Side-chain changes in an antibody Fv against ThiS

A tyrosine just ahead of two terminal glycines is the most distinctive residue of this site, offering both an aromatic face and a hydroxyl near the end of the chain. It belongs to the target, the thiamine biosynthesis protein ThiS from Gammaproteobacteria, and the binder is an antibody Fv. Every structure here is predicted, and every judgement of binding is drawn from those predictions, never from measurement.

Target sequence: MKLIINSQEFETPTAQLAATLQAFGATPPFAVAVNGDFVAQQDYESTELNPGDCIDIVSPIYGG

Starting design: VH: QVQLVQSGAEVKKPGSSVKVSCKASGYTFTNDFIEWVRQAPGQGLEWMGIILAKYNFADYNQRFKGRVTITADESTSTAYMELSSLRSEDTAVYYCARYARYGGELEVLWGQGTLVTVSS VL: DIVMTQTPLSLSVTPGQPASISCRSSQSLLWEDGKNMLHWYLQKPGQSPQLLIYEASNRASGVPDRFSGSGSGTDFTLKISRVEAEDVGVYYCMQNLQIPYTFGQGTKLEIK

Folding the sequences together gives this model.
Amino acid sequence: MKLIINSQEFETPTAQLAATLQAFGATPPFAVAVNGDFVAQQDYESTELNPGDCIDIVSPIYGG
Amino acid sequence: QVQLVQSGAEVKKPGSSVKVSCKASGYTFTNDFIEWVRQAPGQGLEWMGIILAKYNFADYNQRFKGRVTITADESTSTAYMELSSLRSEDTAVYYCARYARYGGELEVLWGQGTLVTVSS
Amino acid sequence: DIVMTQTPLSLSVTPGQPASISCRSSQSLLWEDGKNMLHWYLQKPGQSPQLLIYEASNRASGVPDRFSGSGSGTDFTLKISRVEAEDVGVYYCMQNLQIPYTFGQGTKLEIK
């Protein structure tokens, strides 16, 4: 299944948001929006993704 | 110099609400997480929730379900924690903390704490 | 919820002697990127908590090198090689792998 994560293509073997976030490897804490809508962490395991979904992962990382 | 400055101590009656502010000084909110943690007298630390301040998106410890609301105002660089239906066991010092990473180094800055006393 | 268990809960140490504090989690804190989402805080008397060690073993900025952290998964240790008077306070381990984030009960360090 192909997704767009932080404006880049990402291949995942699963439709589950929680497993996709683990495979992507963003370091906690982070916040996640699926197609522009933020998802509470308690809902990660119950959130199902569709091919082509856009995922934005926001981390408190500052870099020049 | 980045600082978090919290509102002053409050005395509240049971059943009322309290709203504690946490103002960032020396920077403007960006992709910052602001966490809220409380400490009852003589007790340990208890995590309440976290907010992504720029997007005003909060996530909560479900033990406070329905009683806590965490918000942020980007224009004033201020985060807020409101606790409703206060009980005597809500007497605690309430802290905000900024969680940010600069390159590979984690920085956590804490506000000075706000004592909230709930008594009849 | 991930339960964090500290031992001992209280420590009385002669200045210049080492101290060691254990933290155990009810679940692995090892994240997929190889980092342990385990942090140590010190709360000195009358002060807010301050970060000492992040991700199990990294000293925060300004923390003396007599503080060190080790461990992985579910078992973690904070060591102070030579306790000084300024080290008095309550030490907490904390996980931020899974909401709700949780702290250990705290370990009070006192000087004999």

Binder residues carry the prefix H: or L: for the heavy or light chain, and target residues carry none. Numbering is sequential along each chain and follows no antibody scheme. Each mutant is made from the running best and compared with it. At first this is the starting design, which cannot be placed reliably on the target.

Mutant 1. With H:threonine 30 changed to glutamine, the predicted grip on the target loosens. This CDR-H1 position trades a short, branched alcohol for a longer, more flexible amide. Neither design has a trustworthy pose, so no particular contact can be blamed. Threonine stays.

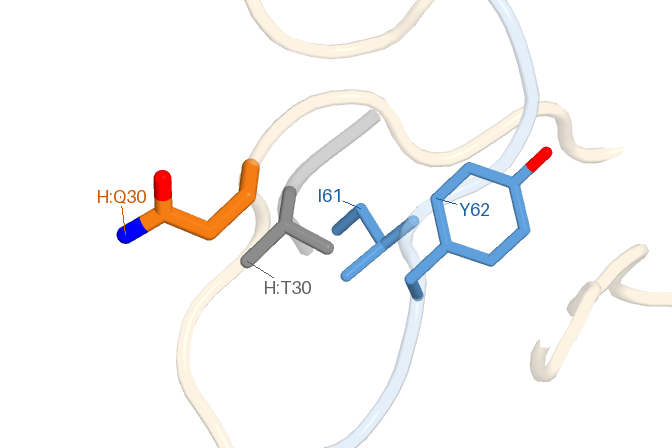
H:threonine 30 to glutamine beside target Ile61 and Tyr62, with the old side chain gray, the new one orange and the target residues blue. These views use one predicted model apiece and draw its polar contacts as dashes; the discussion ignores those that don't recur across predictions.

Mutant 2. The L:asparagine 96 to threonine mutant looks, in prediction, like a worse binder than the running best. Threonine keeps this CDR-L3 position polar but removes the amide and adds a branch next to the backbone. The pose remains uncertain, and the change is dropped.

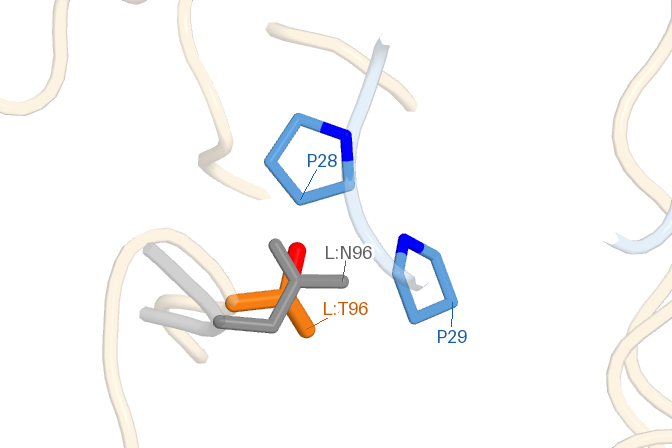
L:asparagine 96 to threonine, with target Pro28 and Pro29.

Mutant 3. If L:asparagine 96 is changed to valine, binding is expected to go down. Valine has threonine's shape without its hydroxyl. Since both do worse, the branching or the missing amide may matter more than polarity, though no reliable pose supports this reading. Asparagine stays.

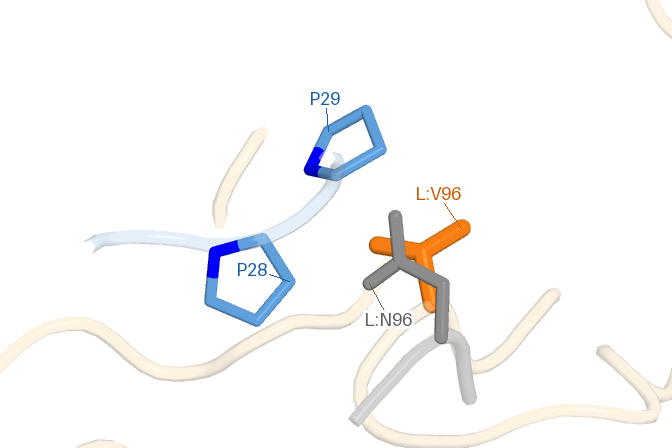
L:asparagine 96 to valine, with target Pro28 and Pro29.

Mutant 4. As for H:phenylalanine 33 to tyrosine, the binder ends up with weaker predicted binding. The only addition in CDR-H1 is a ring hydroxyl, which is costly to bury without a partner. The pose is too doubtful to show whether that happens here. Phenylalanine is retained.

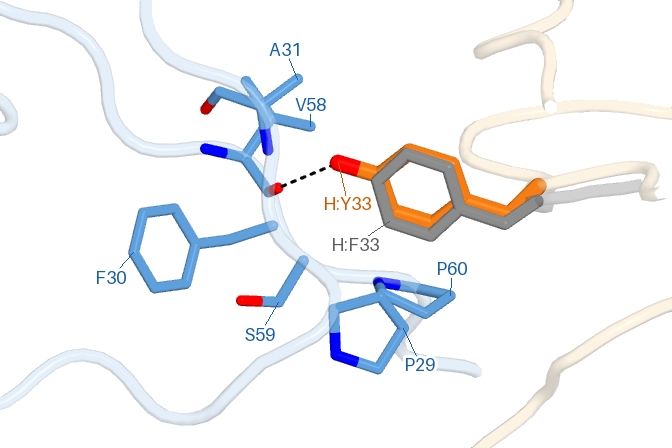
H:phenylalanine 33 to tyrosine, with target Pro29 to Ala31 and Val58 to Pro60.

Mutant 5. The binder bearing L:methionine 37 to glycine and L:tyrosine 101 to leucine is predicted to engage the target less tightly than the running best does. CDR-L1 loses a whole side chain and CDR-L3 an aromatic ring. Either loss could leave a gap, but there are no dependable contacts to check, and both changes are discarded.

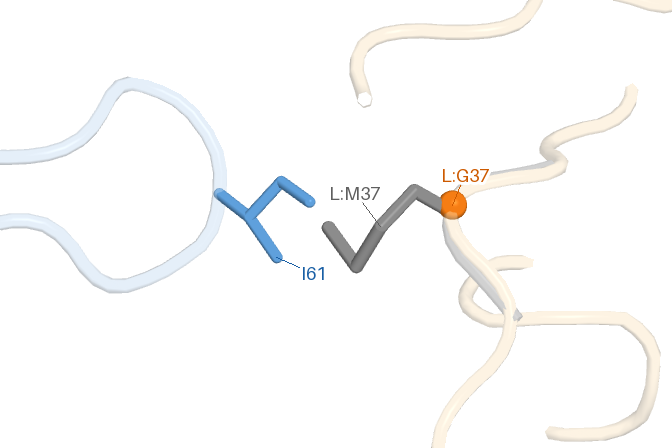
L:methionine 37 to glycine near target Ile61, with the old binder laid onto the new pose.

Mutant 6. Carrying H:phenylalanine 33 to leucine and H:alanine 100 to aspartate, the binder is impaired in computed binding relative to the running best. CDR-H1 gives up a flat ring, while CDR-H3 gains a charge in place of a methyl group. With the complex still unsettled, the cause could be either or both. Neither is kept.

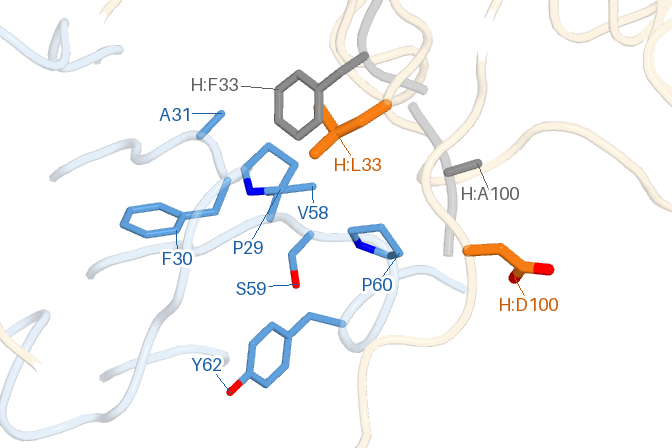
H:phenylalanine 33 to leucine and H:alanine 100 to aspartate, with target Pro29 to Ala31, Val58 to Pro60 and Tyr62.

Mutant 7. With H:phenylalanine 57 changed to isoleucine, the modelled grip loosens. Both residues are hydrophobic, so this CDR-H2 position may need the reach or flatness of a ring. That inference rests on chemistry alone, as the placement is unreliable. Phenylalanine stays.

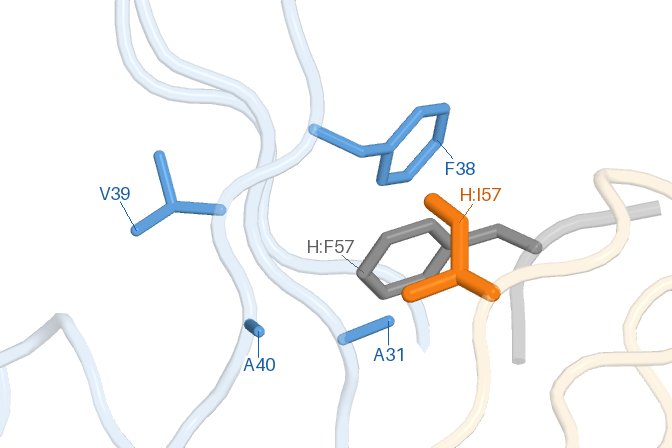
H:phenylalanine 57 to isoleucine, with target Ala31, Phe38, Val39 and Ala40.

Mutant 8. The mutant combining H:isoleucine 50 to threonine with H:tyrosine 102 to leucine looks, in prediction, like neither a better nor a worse binder than the running best. CDR-H2 gains a hydroxyl and CDR-H3 loses a phenol ring. A tie between two poorly placed designs says little about either position, and the running best stands.

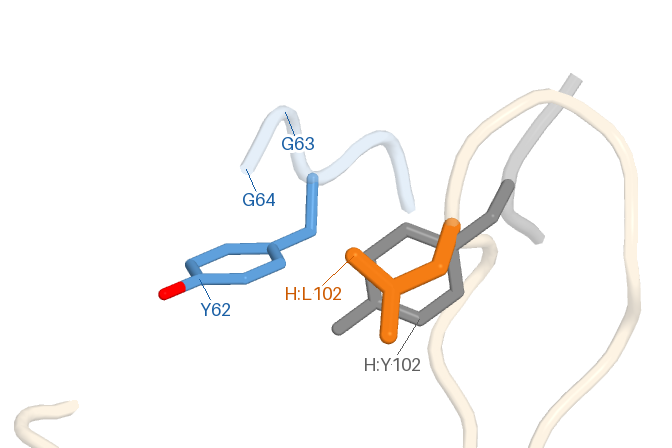
H:tyrosine 102 to leucine, with target Tyr62, Gly63 and Gly64.

Mutant 9. If L:tryptophan 31 is changed to tyrosine, predicted binding goes down. This CDR-L1 position stays aromatic but loses the broad indole and its NH donor. No credible pose shows which feature matters, and tryptophan is retained.

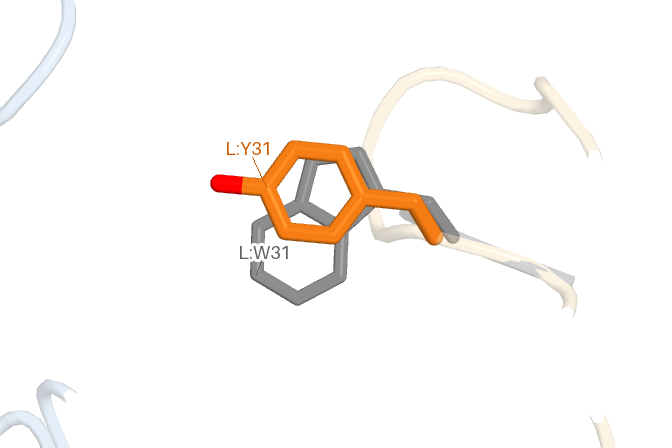
L:tryptophan 31 to tyrosine, with the old binder laid onto the new pose and no target residue close enough to draw.

Mutant 10. As for H:threonine 30 to valine, the binder is predicted to end up binding worse. Valine preserves the shape and swaps a hydroxyl for a methyl, but lost polarity cannot be the whole story, because glutamine also does worse here. The contacts remain unknown, and the change is dropped.

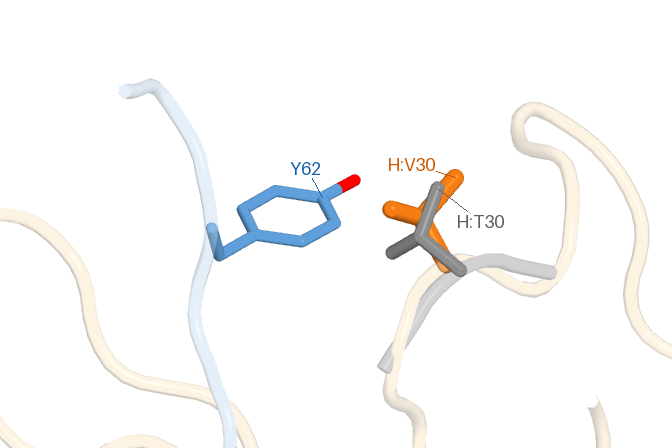
H:threonine 30 to valine, with target Tyr62.

Mutant 11. The binder bearing L:aspartate 33 to lysine is expected to engage the target about as tightly as the running best does. Indifference to a charge reversal would suit a solvent-facing position in CDR-L1, although the pose is too uncertain to confirm it. The starting design remains the running best.

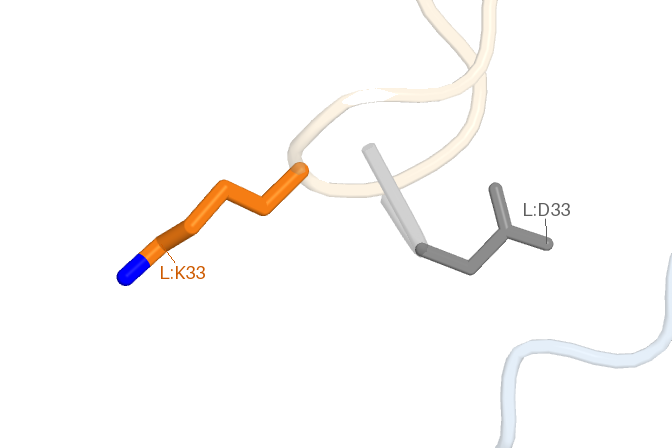
L:aspartate 33 to lysine, with the old binder laid onto the new pose and no target residue near enough to show.

Mutant 12. Carrying L:glutamine 98 to leucine, the binder is improved in predicted binding relative to the running best. The complex now has a pose reliable enough to read. Yet L:Leu98, in CDR-L3, only grazes target Gln41, so its own contact does not explain the gain. Replacing an amide with a hydrocarbon may instead influence how the loop sits. This mutant becomes the running best.

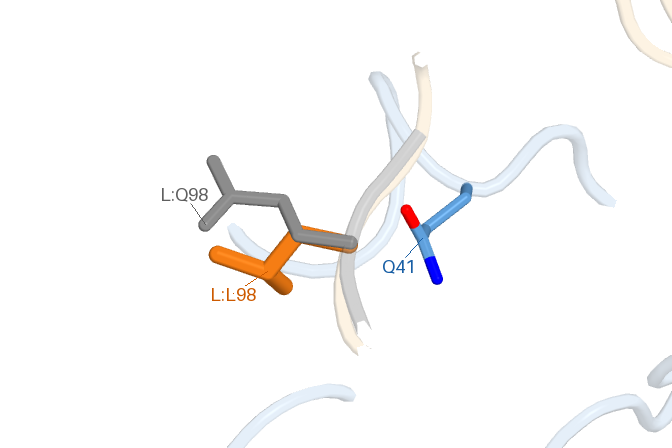
L:glutamine 98 to leucine, with target Gln41.

Mutant 13. With L:tryptophan 31 changed to tyrosine on this new background, the predicted grip loosens sharply. In the running best, L:Trp31 lies against target Gln22, Pro28 and Phe30 and hydrogen bonds to the backbone of Ala26. With tyrosine, the binder can no longer be placed reliably. An indole can cover proline and phenylalanine rings while donating to a backbone carbonyl, and the smaller phenol probably cannot do both at once. Tryptophan stays.

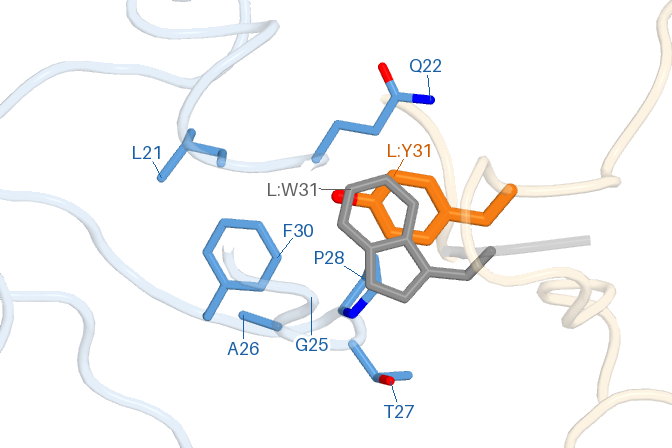
L:tryptophan 31 to tyrosine, with target residues including Gln22, Ala26, Pro28 and Phe30.

Mutant 14. The mutant combining H:threonine 30 to aspartate with L:aspartate 33 to lysine looks, as modelled, like a better binder than the running best. H:Thr30 hydrogen bonds to target Tyr62, whereas H:Asp30 rests against it. L:Asp33 hydrogen bonds to target Thr27, whereas L:Lys33 makes no lasting contact, and nearby L:Lys35 bonds to Thr27 instead. Elsewhere, H:Ile50 gains contact with Pro29 and H:Phe57 with Val39, so the benefit may come from a shift that adds nonpolar packing. The lysine change alone is neutral in mutant 11, but that background differs, so neither change can take the credit. Both are carried forward.

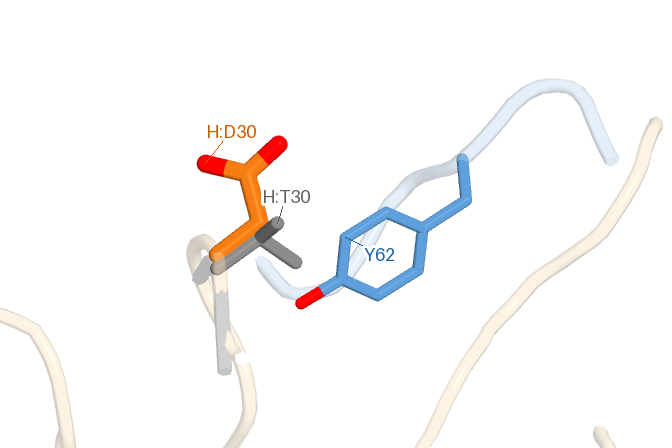
H:threonine 30 to aspartate, with target Tyr62.

Mutant 15. If L:tryptophan 31 to glutamine and L:methionine 37 to leucine are applied together, binding is expected to fall steeply. Beforehand, L:Trp31 spans target Gln22, Pro28 and Phe30 and bonds to the Ala26 backbone, while L:Met37 covers Thr27 and Pro28. Afterwards no dependable pose remains. Loss of the indole is a likely cause, given mutant 13, but branched leucine may also fit this target loop less well than flexible methionine. Both changes are rejected.

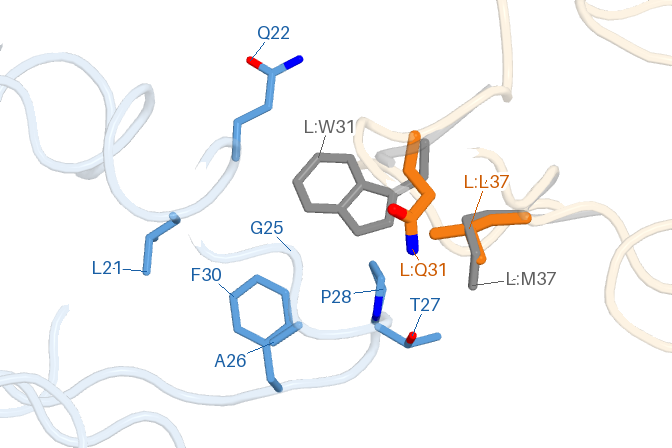
L:tryptophan 31 to glutamine and L:methionine 37 to leucine, laid onto the earlier design's pose, with target residues including Gln22, Thr27, Pro28 and Phe30.

Mutant 16. As for L:glutamate 32 to alanine, the binder ends up with far better predicted binding. L:Glu32, in CDR-L1, touches target Gln22 and Gly25 and hydrogen bonds to Gln22. Alanine gives up the bond but keeps both packing contacts. Meanwhile L:Trp31 reaches Leu21, H:Leu52 meets Ala31 and H:Arg101 meets Thr27. A plausible reading is that a long, charged side chain costs more in crowding and lost hydration than its hydrogen bond repays, while a methyl lets both chains settle closer. This mutant becomes the running best.

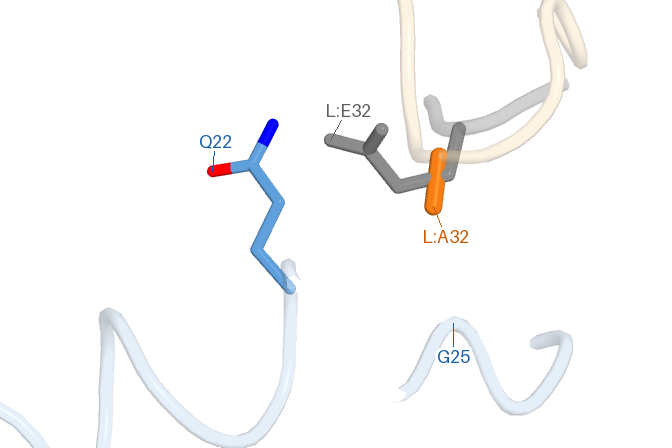
L:glutamate 32 to alanine, with target Gln22 and Gly25.

Mutant 17. The binder bearing H:phenylalanine 33 to valine and H:tyrosine 55 to methionine is predicted to engage the target far less tightly than the running best does. H:Phe33 bridges two target segments, Pro29 to Ala31 and Val58 to Pro60, and valine reaches only the prolines. In CDR-H2, H:Met55 keeps the tyrosine's contact with Phe38 and adds Val58. Around them, H:Asn31 loses Val58, H:Leu52 loses Phe38, and H:Phe57 exchanges Val39 for Ala31. Poorer coverage of this largely nonpolar patch by valine is the likelier cause, though the changes are not tested apart. Neither is kept.

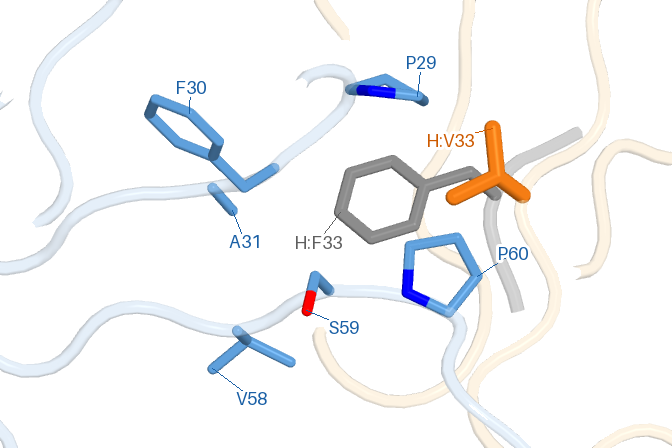
H:phenylalanine 33 to valine, with target Pro29 to Ala31 and Val58 to Pro60.

Mutant 18. Carrying H:arginine 98 to tyrosine and H:alanine 100 to asparagine, the binder is impaired in predicted binding relative to the running best. In CDR-H3, H:Arg98 just brushes target Tyr62 and H:Ala100 sits against it, but neither replacement holds a steady contact. H:Arg101 also loses its packing with Thr27 and Ile61, although H:Phe57 gains Ala31. One or both changes may disturb the fit of this loop along the target's tail. Both are dropped.

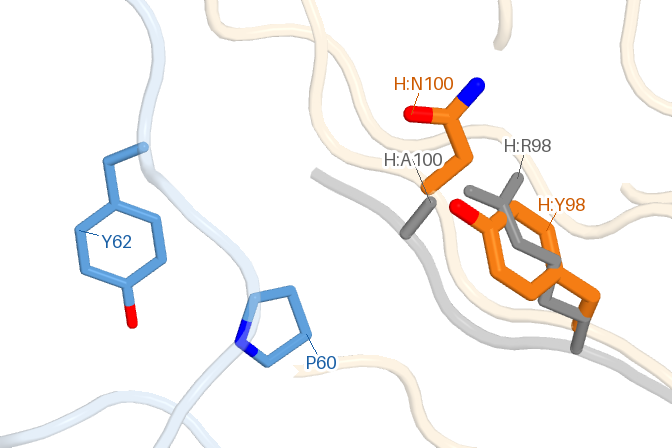
H:arginine 98 to tyrosine and H:alanine 100 to asparagine, with target Pro60 and Tyr62.

The best design overall is mutant 16. It carries H:threonine 30 to aspartate, L:glutamate 32 to alanine, L:aspartate 33 to lysine and L:glutamine 98 to leucine. Its predicted binding is far better than that of the start, and its interface is modelled with moderate confidence.

Final design: VH: QVQLVQSGAEVKKPGSSVKVSCKASGYTFDNDFIEWVRQAPGQGLEWMGIILAKYNFADYNQRFKGRVTITADESTSTAYMELSSLRSEDTAVYYCARYARYGGELEVLWGQGTLVTVSS VL: DIVMTQTPLSLSVTPGQPASISCRSSQSLLWAKGKNMLHWYLQKPGQSPQLLIYEASNRASGVPDRFSGSGSGTDFTLKISRVEAEDVGVYYCMQNLLIPYTFGQGTKLEIK

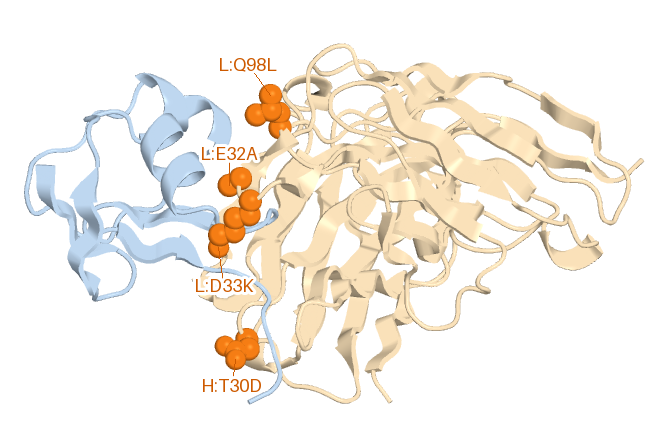
The whole final complex, with the target pale blue, the binder pale orange and the side chains that differ from the start as orange spheres.

Against this target, the predictions favor large aromatic side chains around the loop containing Pro28 and Pro29. L:Trp31 supplies broad packing and a hydrogen bond to the Ala26 backbone, with L:Met37 alongside, while H:Phe33 spans from Pro29 to Pro60. Every mutant that replaces either ring fares worse, even with tyrosine. In CDR-H2, H:Leu52, H:Tyr55 and H:Phe57 give hydrophobic cover to target Phe38, and phenylalanine is preferred to isoleucine at H:57.

The ends of the site lean on backbone hydrogen bonds. Target Tyr62 is held by H:Asp32 and the backbone of H:Arg101, with H:Asp30, H:Ala100 and H:Tyr102 packed around it. Target Gln41 bonds to H:Asp59 and the backbones of L:Leu97 and L:Ile99, and the predictions prefer leucine to glutamine at L:98 between them.

The predictions also favor small side chains where the surfaces appear to come close: alanine at L:32, facing Gln22 and Gly25, and probably at H:100, whose replacements are tested only alongside other changes. They argue against shrinking the aromatic anchors, putting threonine or valine in place of L:Asn96, and keeping glutamate at L:32 for the sake of its hydrogen bond.